# Editing a minibinder against PhoP

A phenylalanine on one of the target's helices offers a binder a broad, nonpolar ring to rest against. The rest of the site mixes hydrophobic and charged side chains across helices and loops. The target is the alkaline phosphatase synthesis transcriptional regulatory protein PhoP from Planctomycetota, possibly a single domain of it.

Target sequence: MEIKKILIAEDNPGLARVLAFKFKSCGYTPVSCADGQLAWDAFQADQFAAVVSDQEMPNMTGVELCQHVRSVNPDIPLFLVTGRQLELANTDAVASLDLSQIFAKPFSPGNVVKAVEAAIVKCGASA

Starting minibinder, 85 residues: NKITAKEMIRIFEYYLNRLLKELRARNLNMEQAIDLFMPYITKFYRDVRKYDGLSEEMYQLLKRLYRAFSREFFKVLDKIMAARQ

Folding the sequences together gives this model.
């Protein structure tokens, strides 16, 4: 079975809507959550092909969400979106997460979808 | 040079007003509207980031305006789409 669900953790409703629209137009099923705790709850309740998370969210940061995901799934492609990408990319916490990519705001939604697609293919090919 | 709140709001209004004017003038579907939206919000962000490093206060204002930009865009777009029903 091909898993088509993409977990989107983004507290900006407009950006969540843009990402969801772009993923849906490419044949994926976006599941959007407005904070990291809701995203973690959703991740535990379903199977996802990838996770795309904003770093700056209420209740749980994107890094914290990714840490939870890695505690139960070492292989799923993980992506962060942030306005402060340089300092985040150089932390020990980020290094241990094996993120597929960190996107700086502003980002191209099409490029995000392309990167996610490529990572899903690579993950399936390696398995 | 450091950006003031007034200048950041001026840049925000400049790009948002131009976006909304174009959105209202054209008969765009959702995909075309999103394709129109992204360059405008990108230009807003880039023009603000041309200033020397942002204070924490100005960064938080930028985050709020970034969120407001998309909110106002979709508010208008949804109204236009509903009127087409």
């Amino acid at each position: 079975m091909e898993i088509k669900k993409i977990l989107i953790a983004e507290d900006n409703p407009g950006l969540a809507r843009v990402l969801a629209f772009k993923f849906k137009s490419c044949g994926y099923t976006p599941v959007s959550c407005a904070d990291g705790q809701l995203a973690w709850d959703a991740f535990q309740a379903d199977q996802f092909a990838a996770v795309v998370s904003d770093q700056e969210m209420p209740n749980m940061t994107g890094v914290e969400l990714c840490q939870h995901v890695r505690s139960v799934n070492p292989d799923i492609p993980l992506f962060l979106v942030t306005g402060r990408q340089l300092e985040l990319a150089n932390t020990d916490a980020v290094a241990s997460l094996d993120l597929s990519q960190i996107f700086a705001k502003p980002f191209s939604p099409g490029n995000v979808v392309k990167a996610v697609e490529a990572a899903i293919v690579k993950c399936g090919a390696s398995a | 040079n450091k950006i003031t709140a007034k200048e950041m709001i001026r840049i925000f209004e400049y790009y948002l007003n131009r976006l909304l004017k174009e959105l209202r003038a054209r008969n765009l579907n959702m995909e075309q509207a999103i394709d129109l939206f992204m360059p405008y919000i990108t230009k807003f962000y880039r023009d603000v980031r041309k200033y020397d490093g942002l204070s924490e206060e100005m960064y938080q204002l930028l985050k709020r305006l970034y969120r407001a930009f998309s909110r106002e865009f979709f508010k208008v777009l949804d109204k236009i789409m509903a009127a087409r029903q």

All structures and effects on binding here are computed predictions, not measurements.

The binder's helix 2 meets target residues including Phe21, Lys22 and Pro106, while its helix 3 reaches the target's Asn12, Arg17 and Arg84, among others. Each step makes one edit to the baseline, meaning the best design so far.

## Step 1: Arginine in place of Glu56

The change to arginine at binder position 56 is predicted to hurt binding. The original glutamate forms a salt bridge with the target's Arg84, whereas arginine finds no lasting partner. Replacing an attraction with a like charge probably explains the loss, and the baseline keeps glutamate.

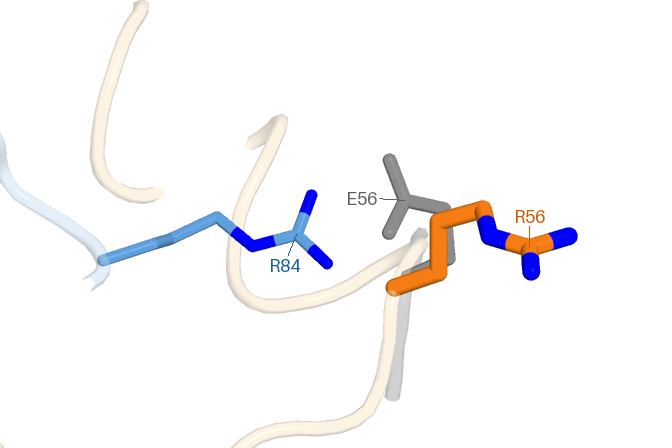
Arginine (orange) in place of the binder's Glu56 (gray), with the target's Arg84 in blue. In every panel, a dashed line is a polar contact in that particular model; the text goes by what most predictions agree on, which may be fewer bonds.

## Step 2: Threonine in place of Asp78

With threonine in place of Asp78, predicted binding comes out far weaker than for the baseline. Aspartate on helix 3 pairs with the target's Arg17, which threonine only grazes. A neutral hydroxyl appears to be a poor substitute for a carboxylate here, so Asp78 stays.

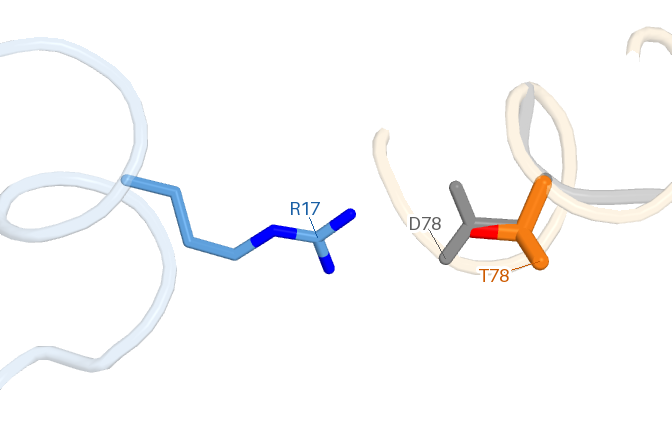
Threonine in place of Asp78, with the target's Arg17.

## Step 3: Proline in place of Glu56

Introducing proline at binder position 56 lowers the predicted affinity. The salt bridge to the target's Arg84 disappears, with nothing to replace it. Proline can also disturb a helix, but the missing bridge, shared with the arginine variant, is the simpler explanation. The edit is dropped.

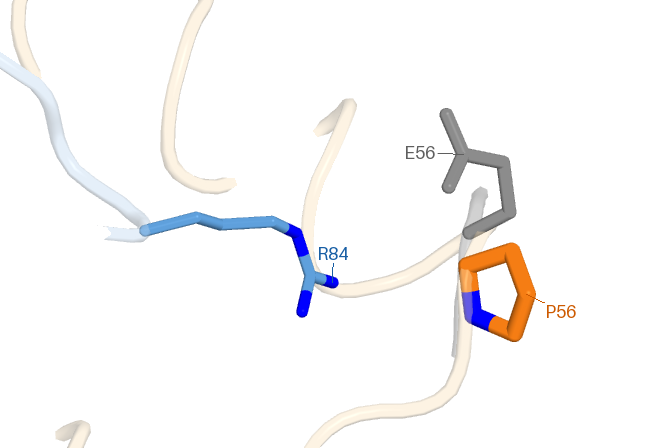
Proline in place of the binder's Glu56, with the target's Arg84.

## Step 4: Isoleucine in place of Phe74

Consider isoleucine in place of Phe74. It greatly weakens modelled binding. The phenylalanine ring lies across the target's Gly14, Arg17 and Val18, while isoleucine loses Val18. Glycine leaves room on a helix surface, and a broad ring probably fills it better than a smaller, branched side chain. Phe74 stays.

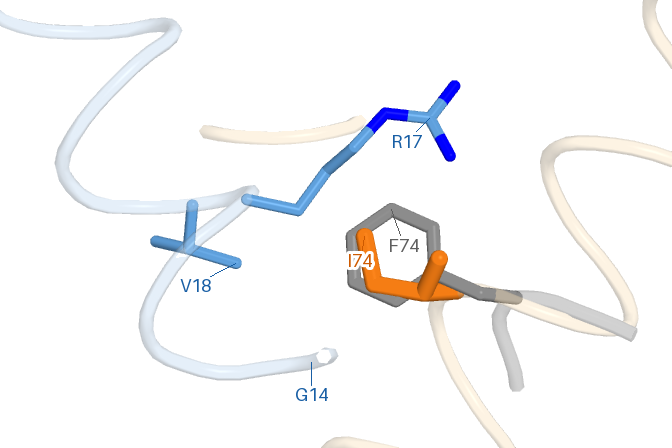
Isoleucine in place of Phe74, with the target's Gly14, Arg17 and Val18.

## Step 5: Lysine in place of Tyr66

The variant with lysine in place of Tyr66 is predicted to be strongly affinity-lowering. Tyrosine rests against the target's Leu15. Lysine gives up that contact and brings a positive charge near the target's Lys105.

Elsewhere, the binder's Met38 gains contact with the target's Val18, but the target's Glu56 loses its packing with binder Tyr59 and its salt bridge with binder Lys63. Repulsion and lost contacts probably both contribute, and the edit is discarded.

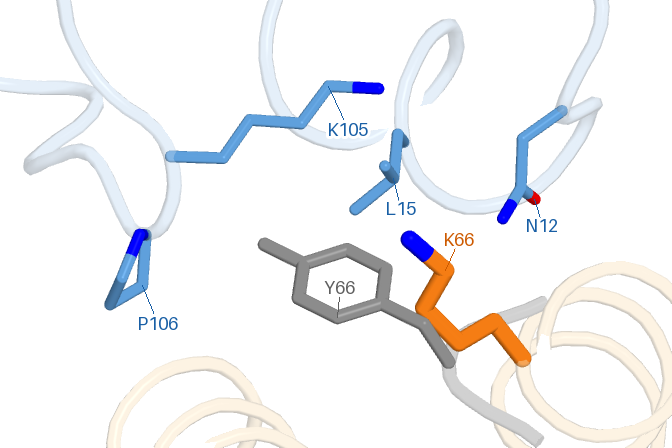
Lysine in place of Tyr66, with the target's Asn12, Leu15, Lys105 and Pro106.

## Step 6: Phenylalanine in place of Thr42

The change to phenylalanine at binder position 42 is predicted to help binding. Threonine on helix 2 touches only the target's Pro106, while the larger ring also reaches Phe107. Aromatic rings pack well against both proline and other aromatics, which may explain the gain.

Other contacts shift too. Binder Ile41 now meets target Pro106, binder Arg49 hydrogen-bonds to the backbone of target Lys105, and binder Tyr59 reaches target Gly83, although binder Tyr45 loses touch with Lys105. This design becomes the baseline.

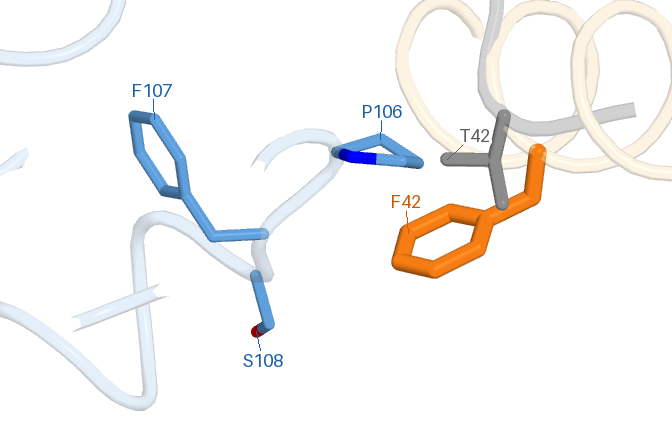
Phenylalanine in place of Thr42, with the target's Pro106, Phe107 and Ser108.

## Step 7: Phenylalanine in place of Tyr45

With phenylalanine in place of Tyr45, computed binding comes out about equal to the baseline. The ring on helix 2 keeps the target's Pro106 and adds Lys105. Binder Tyr66 also meets that lysine, while binder Phe37 leaves the target's Val18. The hydroxyl seems to matter little, and the baseline retains tyrosine.

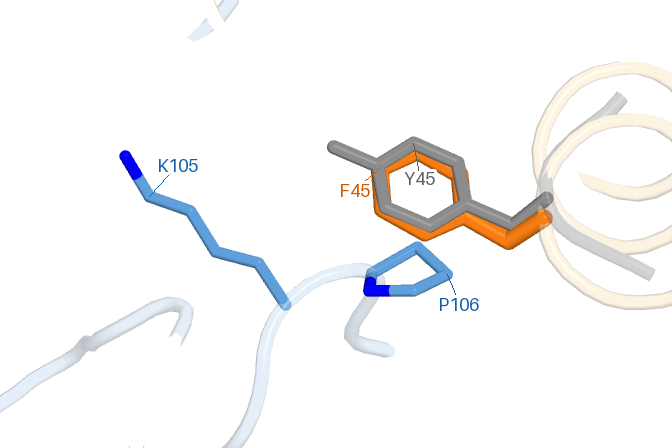
Phenylalanine in place of Tyr45, with the target's Lys105 and Pro106.

## Step 8: Threonine in place of Ser70

Introducing threonine at binder position 70 raises the predicted affinity. Both side chains hydrogen-bond to the target's Asn12 and sit against its Gly14, so the local contacts do not explain why an extra methyl group helps.

Farther away, the binder's Tyr45 and Tyr66 gain contact with the target's Lys105, while binder Phe37 loses target Val18. A small adjustment in how the helices sit may be responsible. Thr70 joins Phe42 in the baseline.

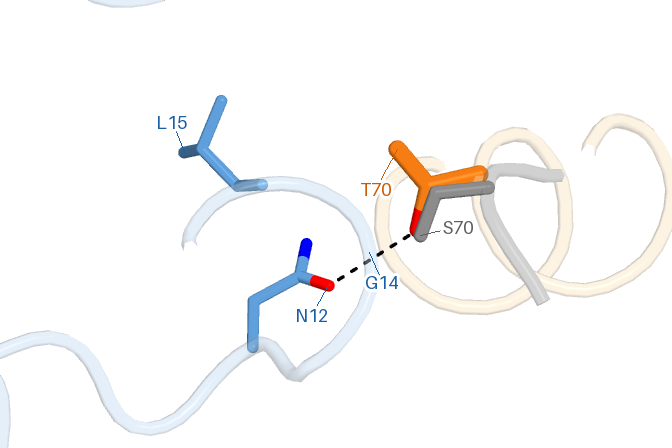
Threonine in place of Ser70, with the target's Asn12, Gly14 and Leu15.

## Step 9: Glutamine in place of Arg49

Now take glutamine in place of Arg49. It leaves predicted binding about the same. Arginine reaches from helix 2 to hydrogen-bond with the backbone of the target's Lys105, whereas glutamine makes no persistent contact. That bond seems to add little, perhaps because water can satisfy the same backbone group. The baseline is unchanged.

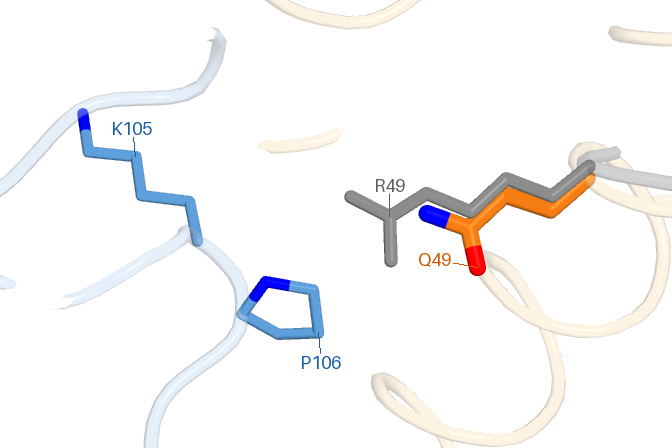
Glutamine in place of Arg49, with the target's Lys105 and Pro106.

## Step 10: Asparagine in place of Glu31

The variant with asparagine in place of Glu31 is predicted to be affinity-preserving. Either residue on helix 2 leans against the target's Phe21, and a salt bridge to the target's Lys22 becomes a hydrogen bond. Binder Tyr45 also slips off target Lys105. A neutral partner may suffice because the binder's Asp35 already pairs with Lys22. The edit is not carried forward.

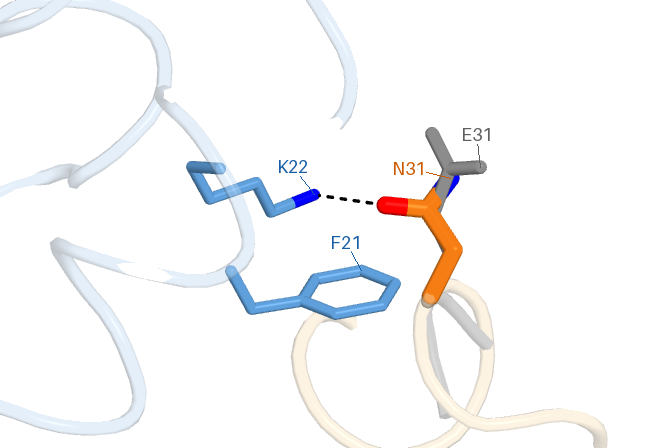
Asparagine in place of Glu31, with the target's Phe21 and Lys22.

## Step 11: Aspartate in place of Glu56

The change to aspartate at binder position 56 is predicted to be neutral for binding. The shorter acid still forms the salt bridge with the target's Arg84. Set beside arginine and proline, this suggests that negative charge matters more here than exact length. The baseline keeps glutamate.

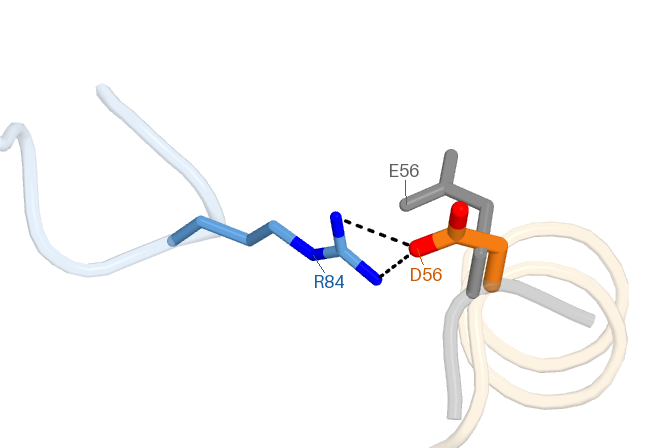
Aspartate in place of the binder's Glu56, with the target's Arg84.

## Step 12: Glutamate in place of Tyr45

With glutamate in place of Tyr45, modelled binding comes out weaker than for the baseline. Tyrosine covers the target's Lys105 and Pro106, but glutamate touches only the proline, and binder Arg49 loses its backbone hydrogen bond. No salt bridge forms with the lysine, so this patch seems to prefer a ring to an opposite charge. Tyr45 stays.

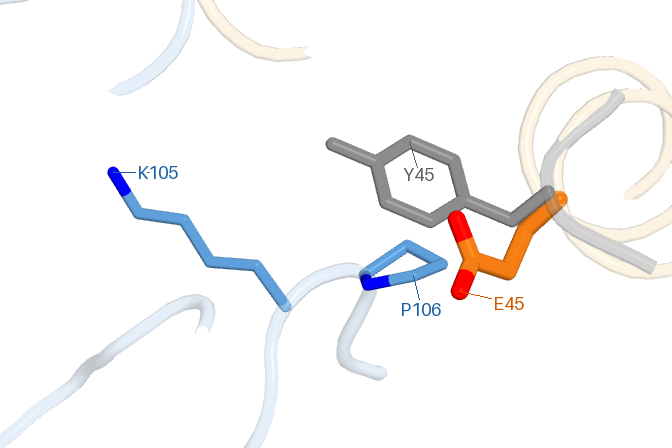
Glutamate in place of Tyr45, with the target's Lys105 and Pro106.

## Step 13: Phenylalanine in place of Tyr45, alongside Thr70

Introducing phenylalanine at position 45 into a binder that now carries Thr70 keeps its predicted affinity. Like tyrosine, it covers the target's Lys105 and Pro106, and binder Thr70 additionally touches target Leu15. The ring again appears to be the useful part. The baseline stands.

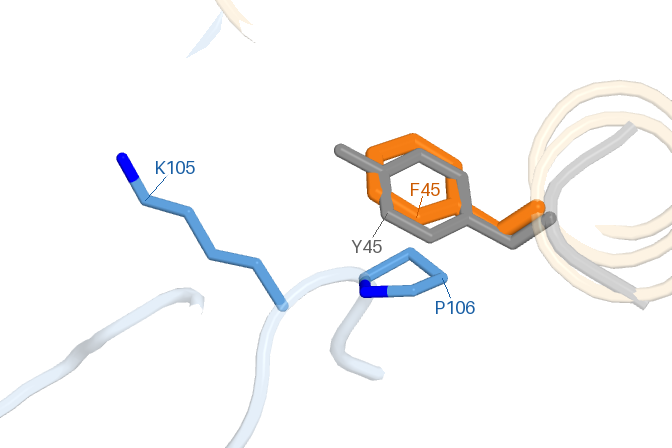
Phenylalanine in place of Tyr45, shown with the target's Lys105 and Pro106.

## Step 14: Threonine in place of Ile34

Let's turn to threonine in place of Ile34. It hurts predicted binding. Isoleucine on helix 2 nestles against the target's Val18 and Phe21, whereas threonine merely brushes Phe21. Both are branched, but threonine is probably too small and polar for this hydrophobic patch. Ile34 stays.

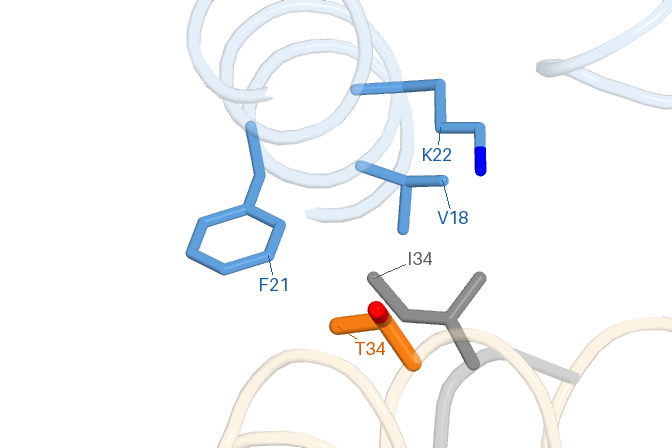
Threonine in place of Ile34, with the target's Val18, Phe21 and Lys22.

## Step 15: Phenylalanine in place of Tyr66

The variant with phenylalanine in place of Tyr66 is expected to preserve affinity. The ring stays against the target's Leu15, although it no longer meets the target's Lys105. Together with the lysine variant, this suggests that nonpolar packing counts for more here than the hydroxyl. The baseline retains tyrosine.

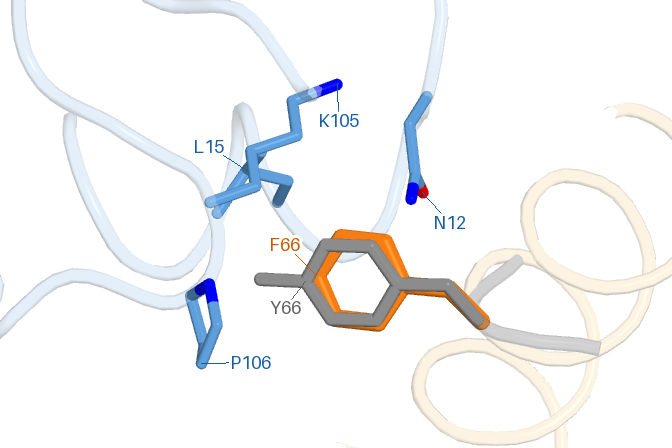
Phenylalanine in place of Tyr66, with the target's Asn12, Leu15, Lys105 and Pro106.

## Step 16: Arginine in place of Lys63

The change to arginine at binder position 63 is neutral for computed binding. Both residues lie against the target's Glu56 and form a salt bridge with it. Arginine adds a hydrogen bond to that residue's backbone without evident benefit, so either positive side chain seems adequate. Lys63 stays.

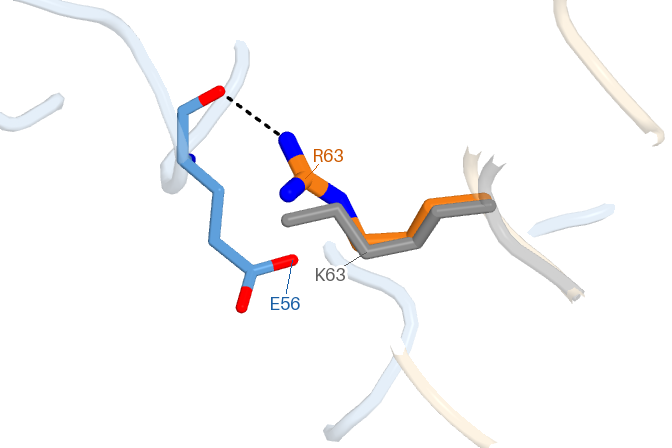
Arginine in place of Lys63, with the target's Glu56.

## The final design: phenylalanine in place of Thr42, threonine in place of Ser70

The best design is the baseline from step 8. With these two edits, it is predicted to bind far better than the starting minibinder, and its modelled interface is a confident one.

Final sequence: NKITAKEMIRIFEYYLNRLLKELRARNLNMEQAIDLFMPYIFKFYRDVRKYDGLSEEMYQLLKRLYRAFTREFFKVLDKIMAARQ

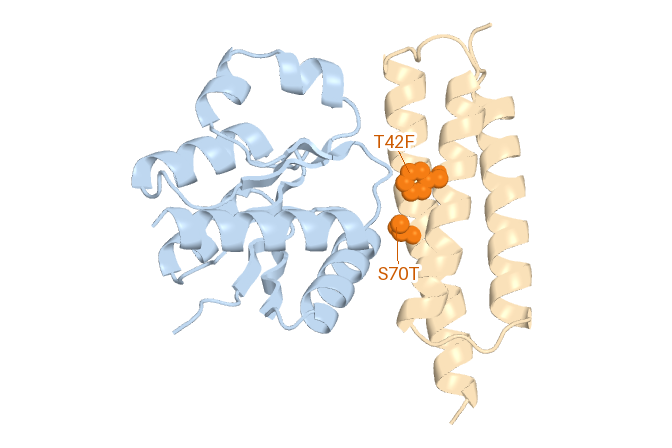
The final complex, with the target pale blue, the binder pale orange, and the binder's Phe42 and Thr70 as orange spheres.

## What this target wants from a binder

On binder helix 2, the predictions favor substantial nonpolar side chains: isoleucine at 34 against the target's Val18 and Phe21, phenylalanine at 42 against its Pro106 and Phe107, and an aromatic ring at 45 over its Lys105 and Pro106. On helix 3, they favor a ring at 66 against the target's Leu15, threonine at 70 beside its Asn12, and phenylalanine at 74 across its Gly14, Arg17 and Val18.

They also favor acids facing the target's arginines, with aspartate at binder position 78 for Arg17 and either acid at 56 for Arg84. The binder has more latitude at 31, 49 and 63, where the polar substitutions tried make little predicted difference.

The largest predicted penalties come from threonine at binder position 78, isoleucine at 74 and lysine at 66. More generally, the predictions argue against removing the acids that face those arginines, shrinking the side chains that cover hydrophobic patches, or trading an interface ring for a charge.